The target is a polyhydroxyalkanoic acid system protein from Planctomycetia, or possibly one domain of it. The site lay on its strands, taking in Arg40 to Glu44, Arg47, Glu49 to Gly51, Ser58, Asp60 and Pro75.

Target sequence: MANYYVVVPHALGQDEALARLQRFLEDIERRYAPQVSDVRGEWEQNRLEFGFVASGLSIDGAMVVEHESVEVSGPLPLIAAMFRGRIEQTIRDELARLLQ

The binder was a nanobody (VHH) that started as: EVQLVESGGGLVQAGGSLRLSCAASGSASFGYFARWYRQAPGKQRELVASITYGGSTYYVDSVKGRFTISRDNAENTLYLQMNSLKPEDTAVYYCWDRRPGISGPEYWGQGTQVTVSS

Here is the predicted structure of the unmutated complex.
Amino acid sequence: MANYYVVVPHALGQDEALARLQRFLEDIERRYAPQVSDVRGEWEQNRLEFGFVASGLSIDGAMVVEHESVEVSGPLPLIAAMFRGRIEQTIRDELARLLQ
Amino acid sequence: EVQLVESGGGLVQAGGSLRLSCAASGSASFGYFARWYRQAPGKQRELVASITYGGSTYYVDSVKGRFTISRDNAENTLYLQMNSLKPEDTAVYYCWDRRPGISGPEYWGQGTQVTVSS
């Protein structure tokens, strides 16, 4: 079983980081359409569960917003494992933009 | 209107097991995320476990290894298998669903009481 994992540090504090990250899924959907579709997300406190379809593959994950970092992780279907690096870099880039 | 109906709660001794079920009524189906919450007396409602349509699961630390969330998308039913129950698991357990879309309406079941005696 393959997984992806990204950690991005920040100095915003948890409340400010949470506020900025409300747009995380919308930004990914907008920037990467039509390759990314069916974007879903559901917050619980500082944890966002999300899912989307990328190139016909269903990708699930979670984002946890901490006081000094944001962590994003999830399983990858084995067929998607070759794209792990691109998936992680995309998430890292979007988090860096929102957390600056 | 969607109704969520829980069953399977009851009184059980510590170390015992219970299996909770939640059925969504009518032709409605659970959305992409389905969850179990619980609320102990005098405490805020807390997430227990979550499962996606694709089967990805999450558990809070206090129940990891003891509870298993599952869903049957064909039968439109959500389950929580609770093993090795402890008195601190005593609570009203609620199933939760949100209709399609990020901002769709959320629905709660009426709750089922789980009581674990020492």

Residues are numbered sequentially along each chain, without an antibody numbering scheme. All structures and binding effects here were computed rather than measured, and they may be mistaken.

The first design carried p.Phe33Tyr in the binder's CDR1, where the phenylalanine lay against target Arg40, Gly41, Glu42, Glu49 and Phe50. The replacement was predicted to weaken affinity greatly, and the starting sequence remained the working design. The variant could not be placed on the target with confidence. Tyrosine adds only a hydroxyl, so the ring probably occupied a snug spot with no room or suitable partner for that group.

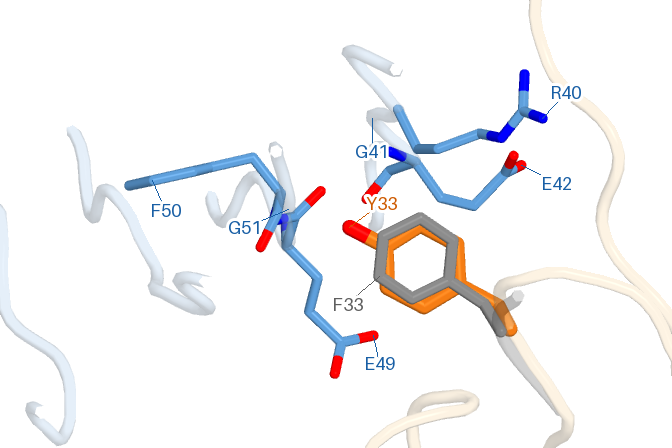
Binder p.Phe33Tyr laid onto the earlier pose near target Arg40, Gly41, Glu42, Glu49 and Phe50, with the old side chain gray, the new one orange and target residues blue. Each close-up shows one of several predicted models, with close polar atoms joined by dashes; the description keeps to bonds found in a majority of the models.

Next door, binder Tyr32 rested on target Arg40 and Asp60 and hydrogen-bonded to Asp60. Replacing it by p.Tyr32Phe destabilized the modelled complex, so tyrosine stayed. No reliable pose emerged, but phenylalanine lacks the hydroxyl that can donate to a carboxylate, and losing that bond is the likely cost.

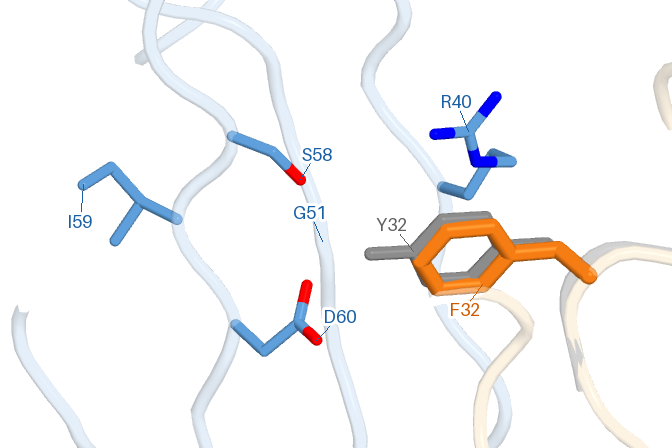
Binder p.Tyr32Phe near target Arg40, Ser58 and Asp60.

Another design, p.Tyr32Asn, exchanged the same ring and its contacts with Arg40 and Asp60 for a small amide. Predicted affinity fell far below that of the working design, and the binding geometry was uncertain. Asparagine can donate hydrogen bonds, but it is much shorter and has no aromatic face. Taken with the phenylalanine result, this suggested that the position needed both a ring and a donor at its tip.

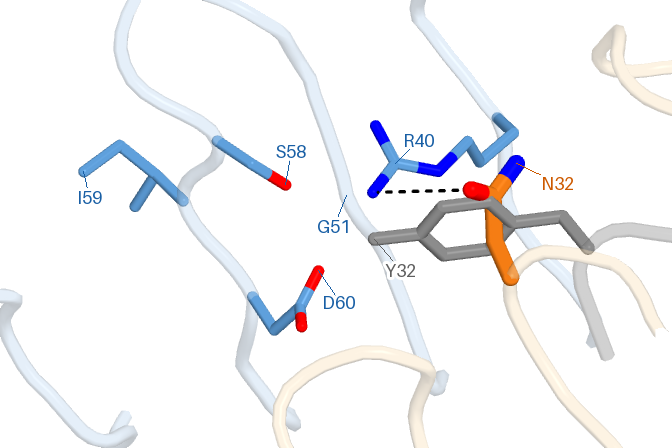
Binder p.Tyr32Asn beside target Arg40, Ser58 and Asp60.

In CDR2, p.Thr52Asn replaced a threonine that both touched and hydrogen-bonded to target Asp60. The binder's predicted grip stayed about as it was, and the replacement was not adopted. Asn52 kept the hydrogen bond but not the packing. Binder Tyr32 also stopped packing against Asp60, and binder Ser56 lost both its packing and its hydrogen bond there. The contacts do not explain why those losses cost so little.

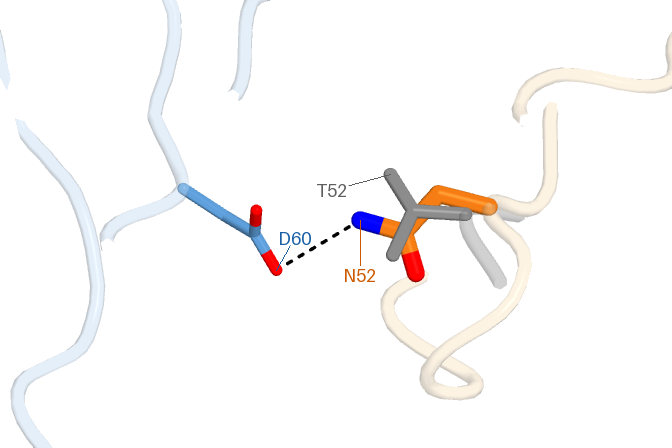
Binder p.Thr52Asn with target Asp60.

Also in CDR2, p.Gly54Gln put a side chain on a glycine that had no consistent contact with the target. This was predicted to improve affinity greatly, and the variant became the working design. Gln54 settled against target Ser58. A long, uncharged polar side chain plausibly extended the interface over a surface that glycine could not reach, although replacing glycine may also have steadied the loop.

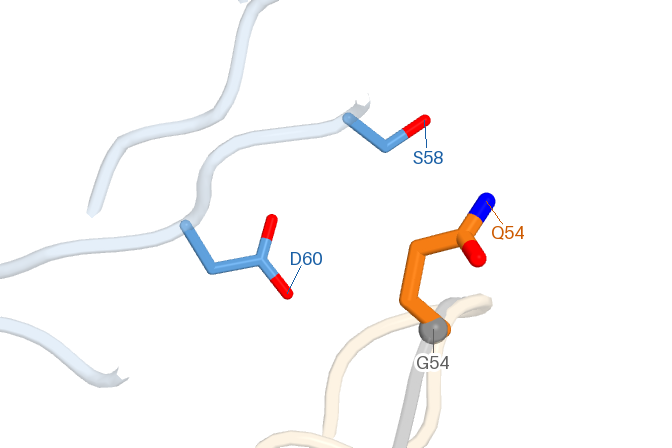
Binder p.Gly54Gln near target Ser58 and Asp60.

With Gln54 in place, the next design was p.Ser50Lys, at a CDR2 serine that hydrogen-bonded to target Glu49. The computed complex was strongly destabilized, and serine was retained. There was no trustworthy pose to inspect. Lysine looks like a natural partner for glutamate, but serine already reached it, so a much longer chain probably crowded the interface.

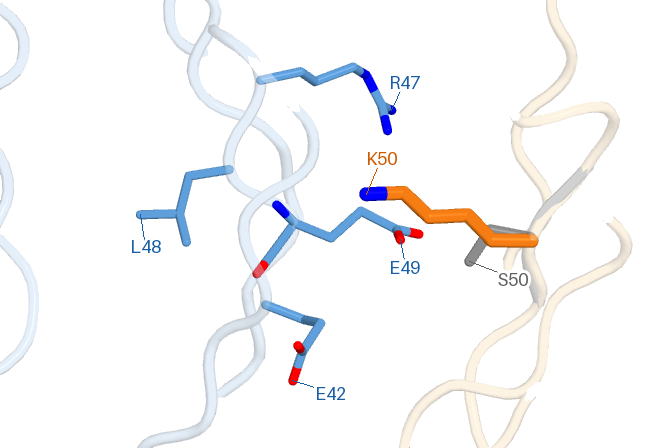
Binder p.Ser50Lys laid onto the earlier pose near target Glu42, Arg47 and Glu49.

The replacement p.Ser50Arg swapped that same hydroxyl beside Glu49 for a guanidinium group. Expected affinity dropped steeply relative to the working design, again without a dependable pose. Both long cations may simply have been too large. Charge could also have contributed, since binder Arg35 already formed a salt bridge with Glu49 and target Arg47 was nearby.

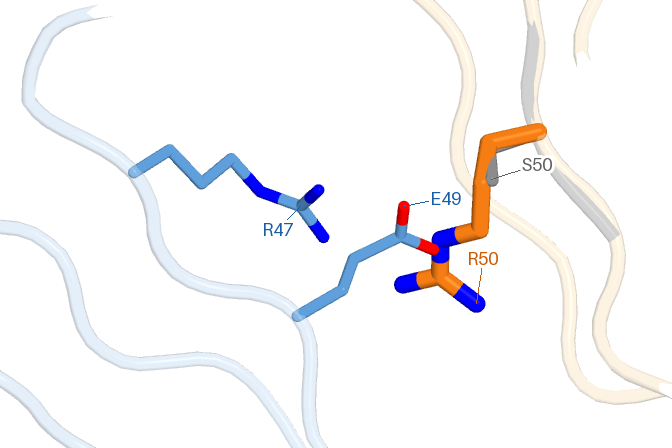
Binder p.Ser50Arg laid onto the earlier pose beside target Arg47 and Glu49.

Then p.Tyr32Phe was tried on the Gln54 background, again removing the hydroxyl from the ring that met target Arg40 and Asp60. The predicted grip loosened sharply, and the working design stood. The variant's placement was unresolved. Seeing a loss on both backgrounds strengthened the inference that the tyrosine's hydrogen bond to Asp60 mattered.

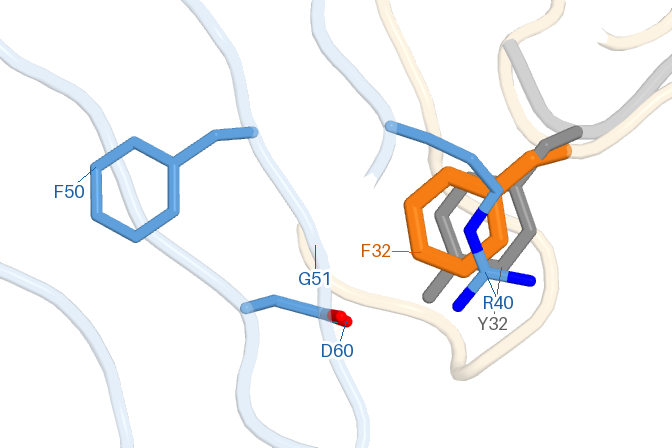
Binder p.Tyr32Phe on the Gln54 background, near target Arg40 and Asp60.

With p.Phe33Arg, a flexible cation replaced the CDR1 ring that spanned target Arg40 to Glu42, Glu49 and Phe50. The prediction was much weaker affinity, so phenylalanine stayed. No convincing pose was found. The nearby glutamates evidently did not make this a good home for arginine, which probably could not reproduce the close fit of a flat, nonpolar ring and may have been repelled by Arg40.

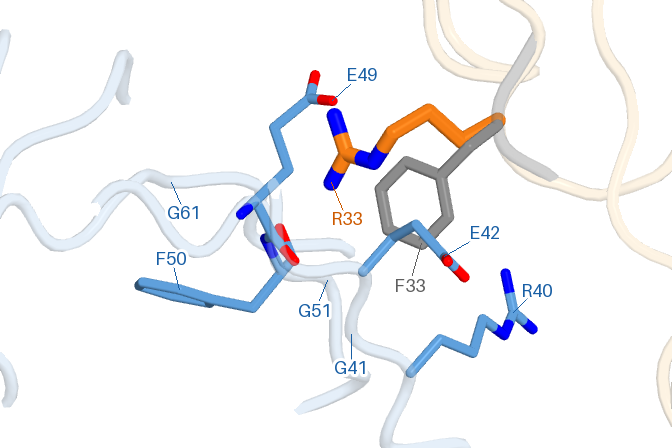
Binder p.Phe33Arg laid onto the earlier pose among target Arg40, Glu42, Glu49 and Phe50.

In CDR3, p.Arg98Glu reversed the charge of a residue that lay against target Glu42 and formed a salt bridge with it. The modelled complex became less stable, and arginine was kept. Glu98 still touched Glu42, but now two negative charges sat close together, and binder Arg35 no longer packed against Glu42. Trading attraction for repulsion is the most straightforward explanation.

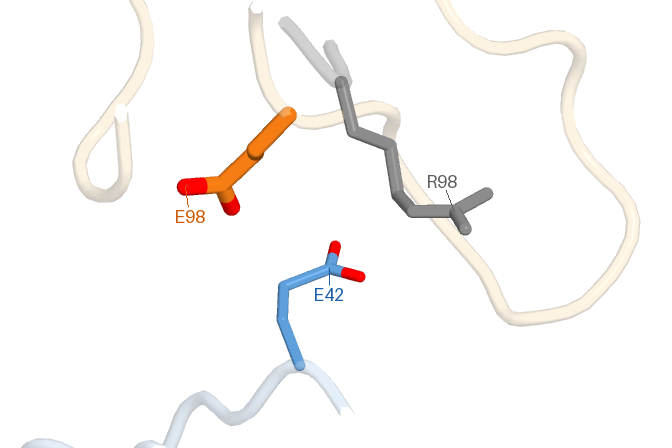
Binder p.Arg98Glu with target Glu42.

The following design, p.Tyr58Arg, changed a CDR2 tyrosine that leaned on target Arg47. Its computed affinity was far lower than the working design's, and it was set aside. The pose was too uncertain to assign new contacts. An aromatic ring makes a good surface for an arginine to lie on, whereas the replacement likely removed that surface and brought like charges together.

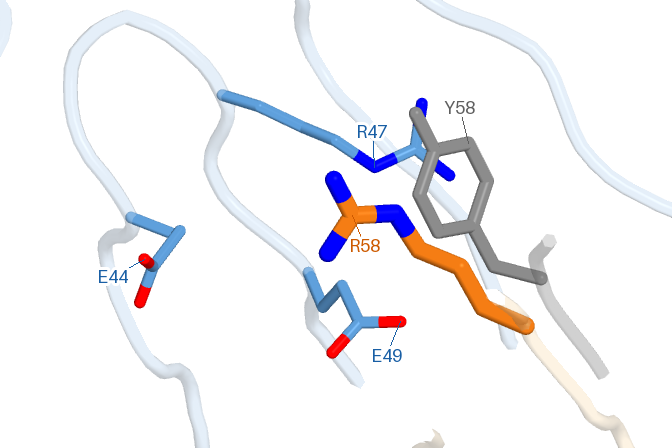
Binder p.Tyr58Arg near target Glu44, Arg47 and Glu49.

The replacement p.Phe33Gly removed altogether the side chain covering target Arg40 to Glu42, Glu49 and Phe50. The binder's hold was predicted to become much looser, and the model settled on no clear arrangement. Glycine presumably left a gap where the ring had been and made CDR1 more flexible, so avoiding bulk and charge was not sufficient here.

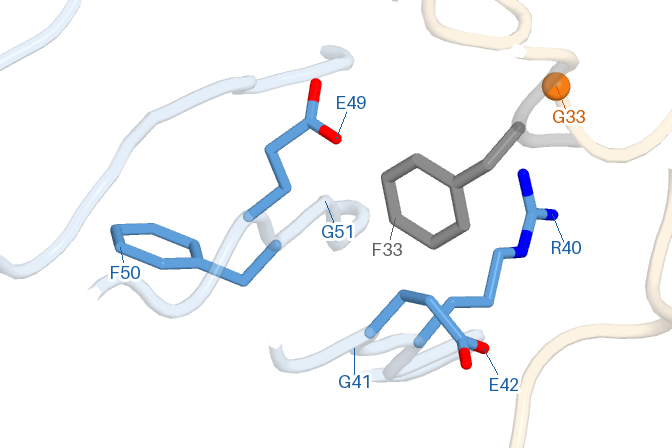
Binder p.Phe33Gly laid onto the earlier pose near target Arg40, Gly41, Glu42, Glu49 and Phe50.

At the same ring, over the same target patch, p.Phe33Tyr was then repeated with Gln54 present. It was again predicted to weaken affinity severely, leaving the working design as it was. This variant also lacked a credible pose. With tyrosine, arginine and glycine all faring poorly, the patch seemed to require phenylalanine's particular size and nonpolar character.

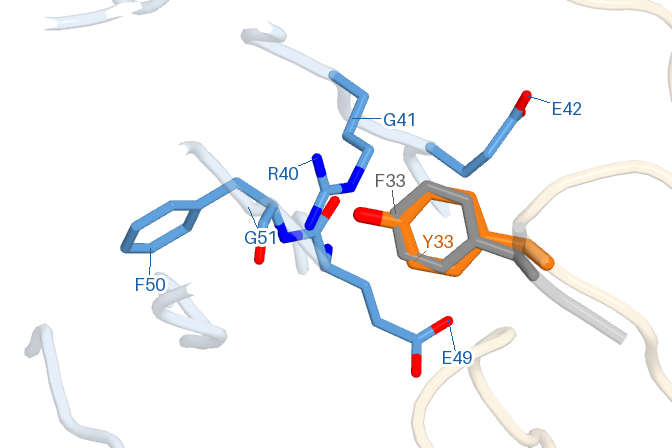
Binder p.Phe33Tyr on the Gln54 background, near target Arg40, Gly41, Glu42, Glu49 and Phe50.

Back in CDR3, p.Ile102Gln replaced an isoleucine that made no lasting contact with the target. The predicted complex was stabilized, and Gln102 joined Gln54 in the working design. The new residue hydrogen-bonded to the backbone of target Val39. An amide can pair with exposed backbone groups as a hydrocarbon side chain cannot, which may account for the gain.

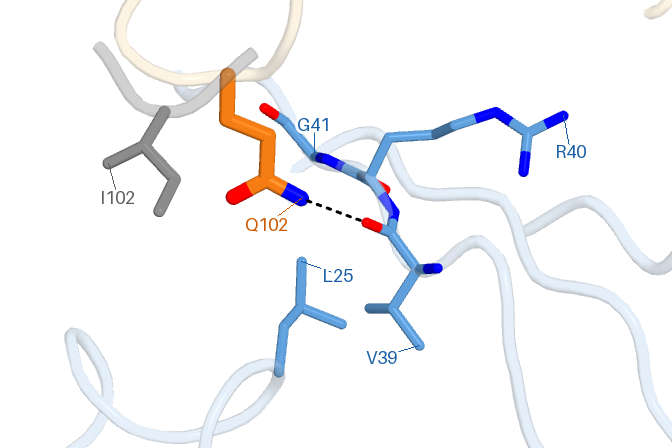
Binder p.Ile102Gln, with the old binder laid onto the new pose, near target Leu25, Val39, Arg40 and Gly41.

On that background, p.Thr52Ser trimmed a methyl group from the CDR2 threonine that packed against and hydrogen-bonded to target Asp60. Predicted affinity rose relative to the working design, and the replacement was carried forward. Ser52 kept the hydrogen bond and gave up the packing, while binder Arg35 lost its packing against target Glu42. These contacts do not explain the gain. Since asparagine had also kept the bond and been tolerated, the donor appeared more important than the packing, and the smaller serine may have fitted more easily among its neighbors.

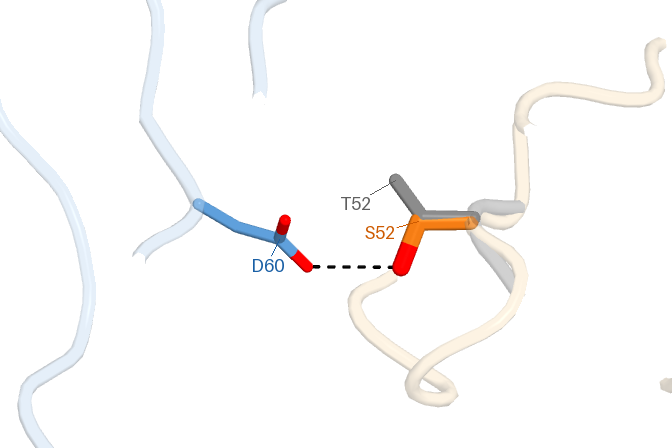
Binder p.Thr52Ser with target Asp60.

The replacement p.Ser103Arg introduced a positive charge at a CDR3 serine with no persistent target contact. The modelled grip was essentially unchanged, and serine stayed. Arg103 found no stable partner either, so it was probably too far from the target's acidic residues for its charge to help.

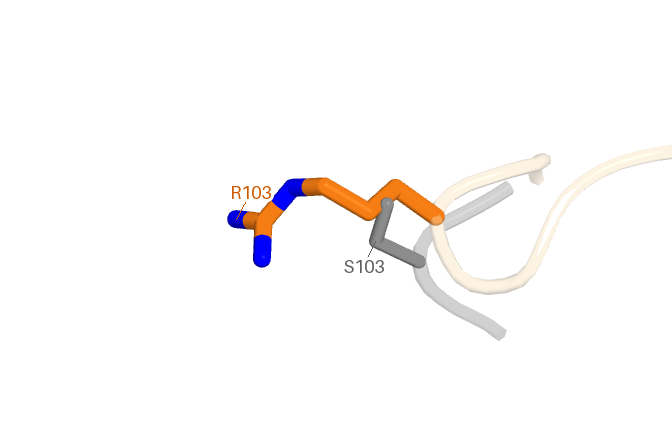
Binder p.Ser103Arg, with no target residue close enough to be drawn.

The best design overall combined p.Thr52Ser, p.Gly54Gln and p.Ile102Gln, and it was predicted to bind far better than the start. Its interface was modelled with confidence, although the bond from Gln102 to target Val39 was not among its contacts, which leaves that explanation tentative.

Final sequence: EVQLVESGGGLVQAGGSLRLSCAASGSASFGYFARWYRQAPGKQRELVASISYQGSTYYVDSVKGRFTISRDNAENTLYLQMNSLKPEDTAVYYCWDRRPGQSGPEYWGQGTQVTVSS

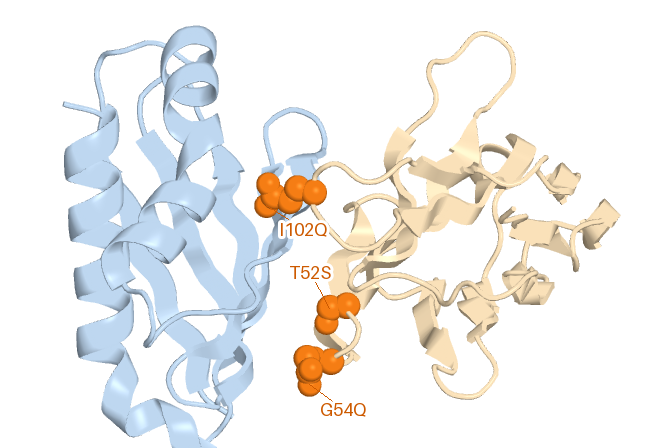
The whole final complex, with the target pale blue, the binder pale orange and the side chains that differ from the start as orange spheres.

For this target, the predictions favor an aromatic core surrounded by well-placed hydrogen-bond donors. They favor phenylalanine at binder position 33 over target Arg40 to Glu42, Glu49 and Phe50, tyrosine at 32 reaching Asp60, and tyrosine at 58 against Arg47. Small hydroxyl side chains suit position 50 beside Glu49 and position 52 beside Asp60. Glutamine is favored at 54, against Ser58, and at 102, while arginine suits 98, opposite Glu42.

Other binder residues supported the modelled interface but were never varied. Arg35 paired with target Glu44 and Glu49 and bonded to the backbone of Glu42 and Trp43. Tyr37 and Leu47 met Glu44, Ser56 met Asp60, and Trp96 lay against Glu42.

The predictions argue against altering the rings at 32, 33 and 58, placing long cations at 50, or putting a negative charge at 98. Despite the site's many acidic residues, none of the added positive charges improved predicted binding, and the gains all came from neutral polar side chains.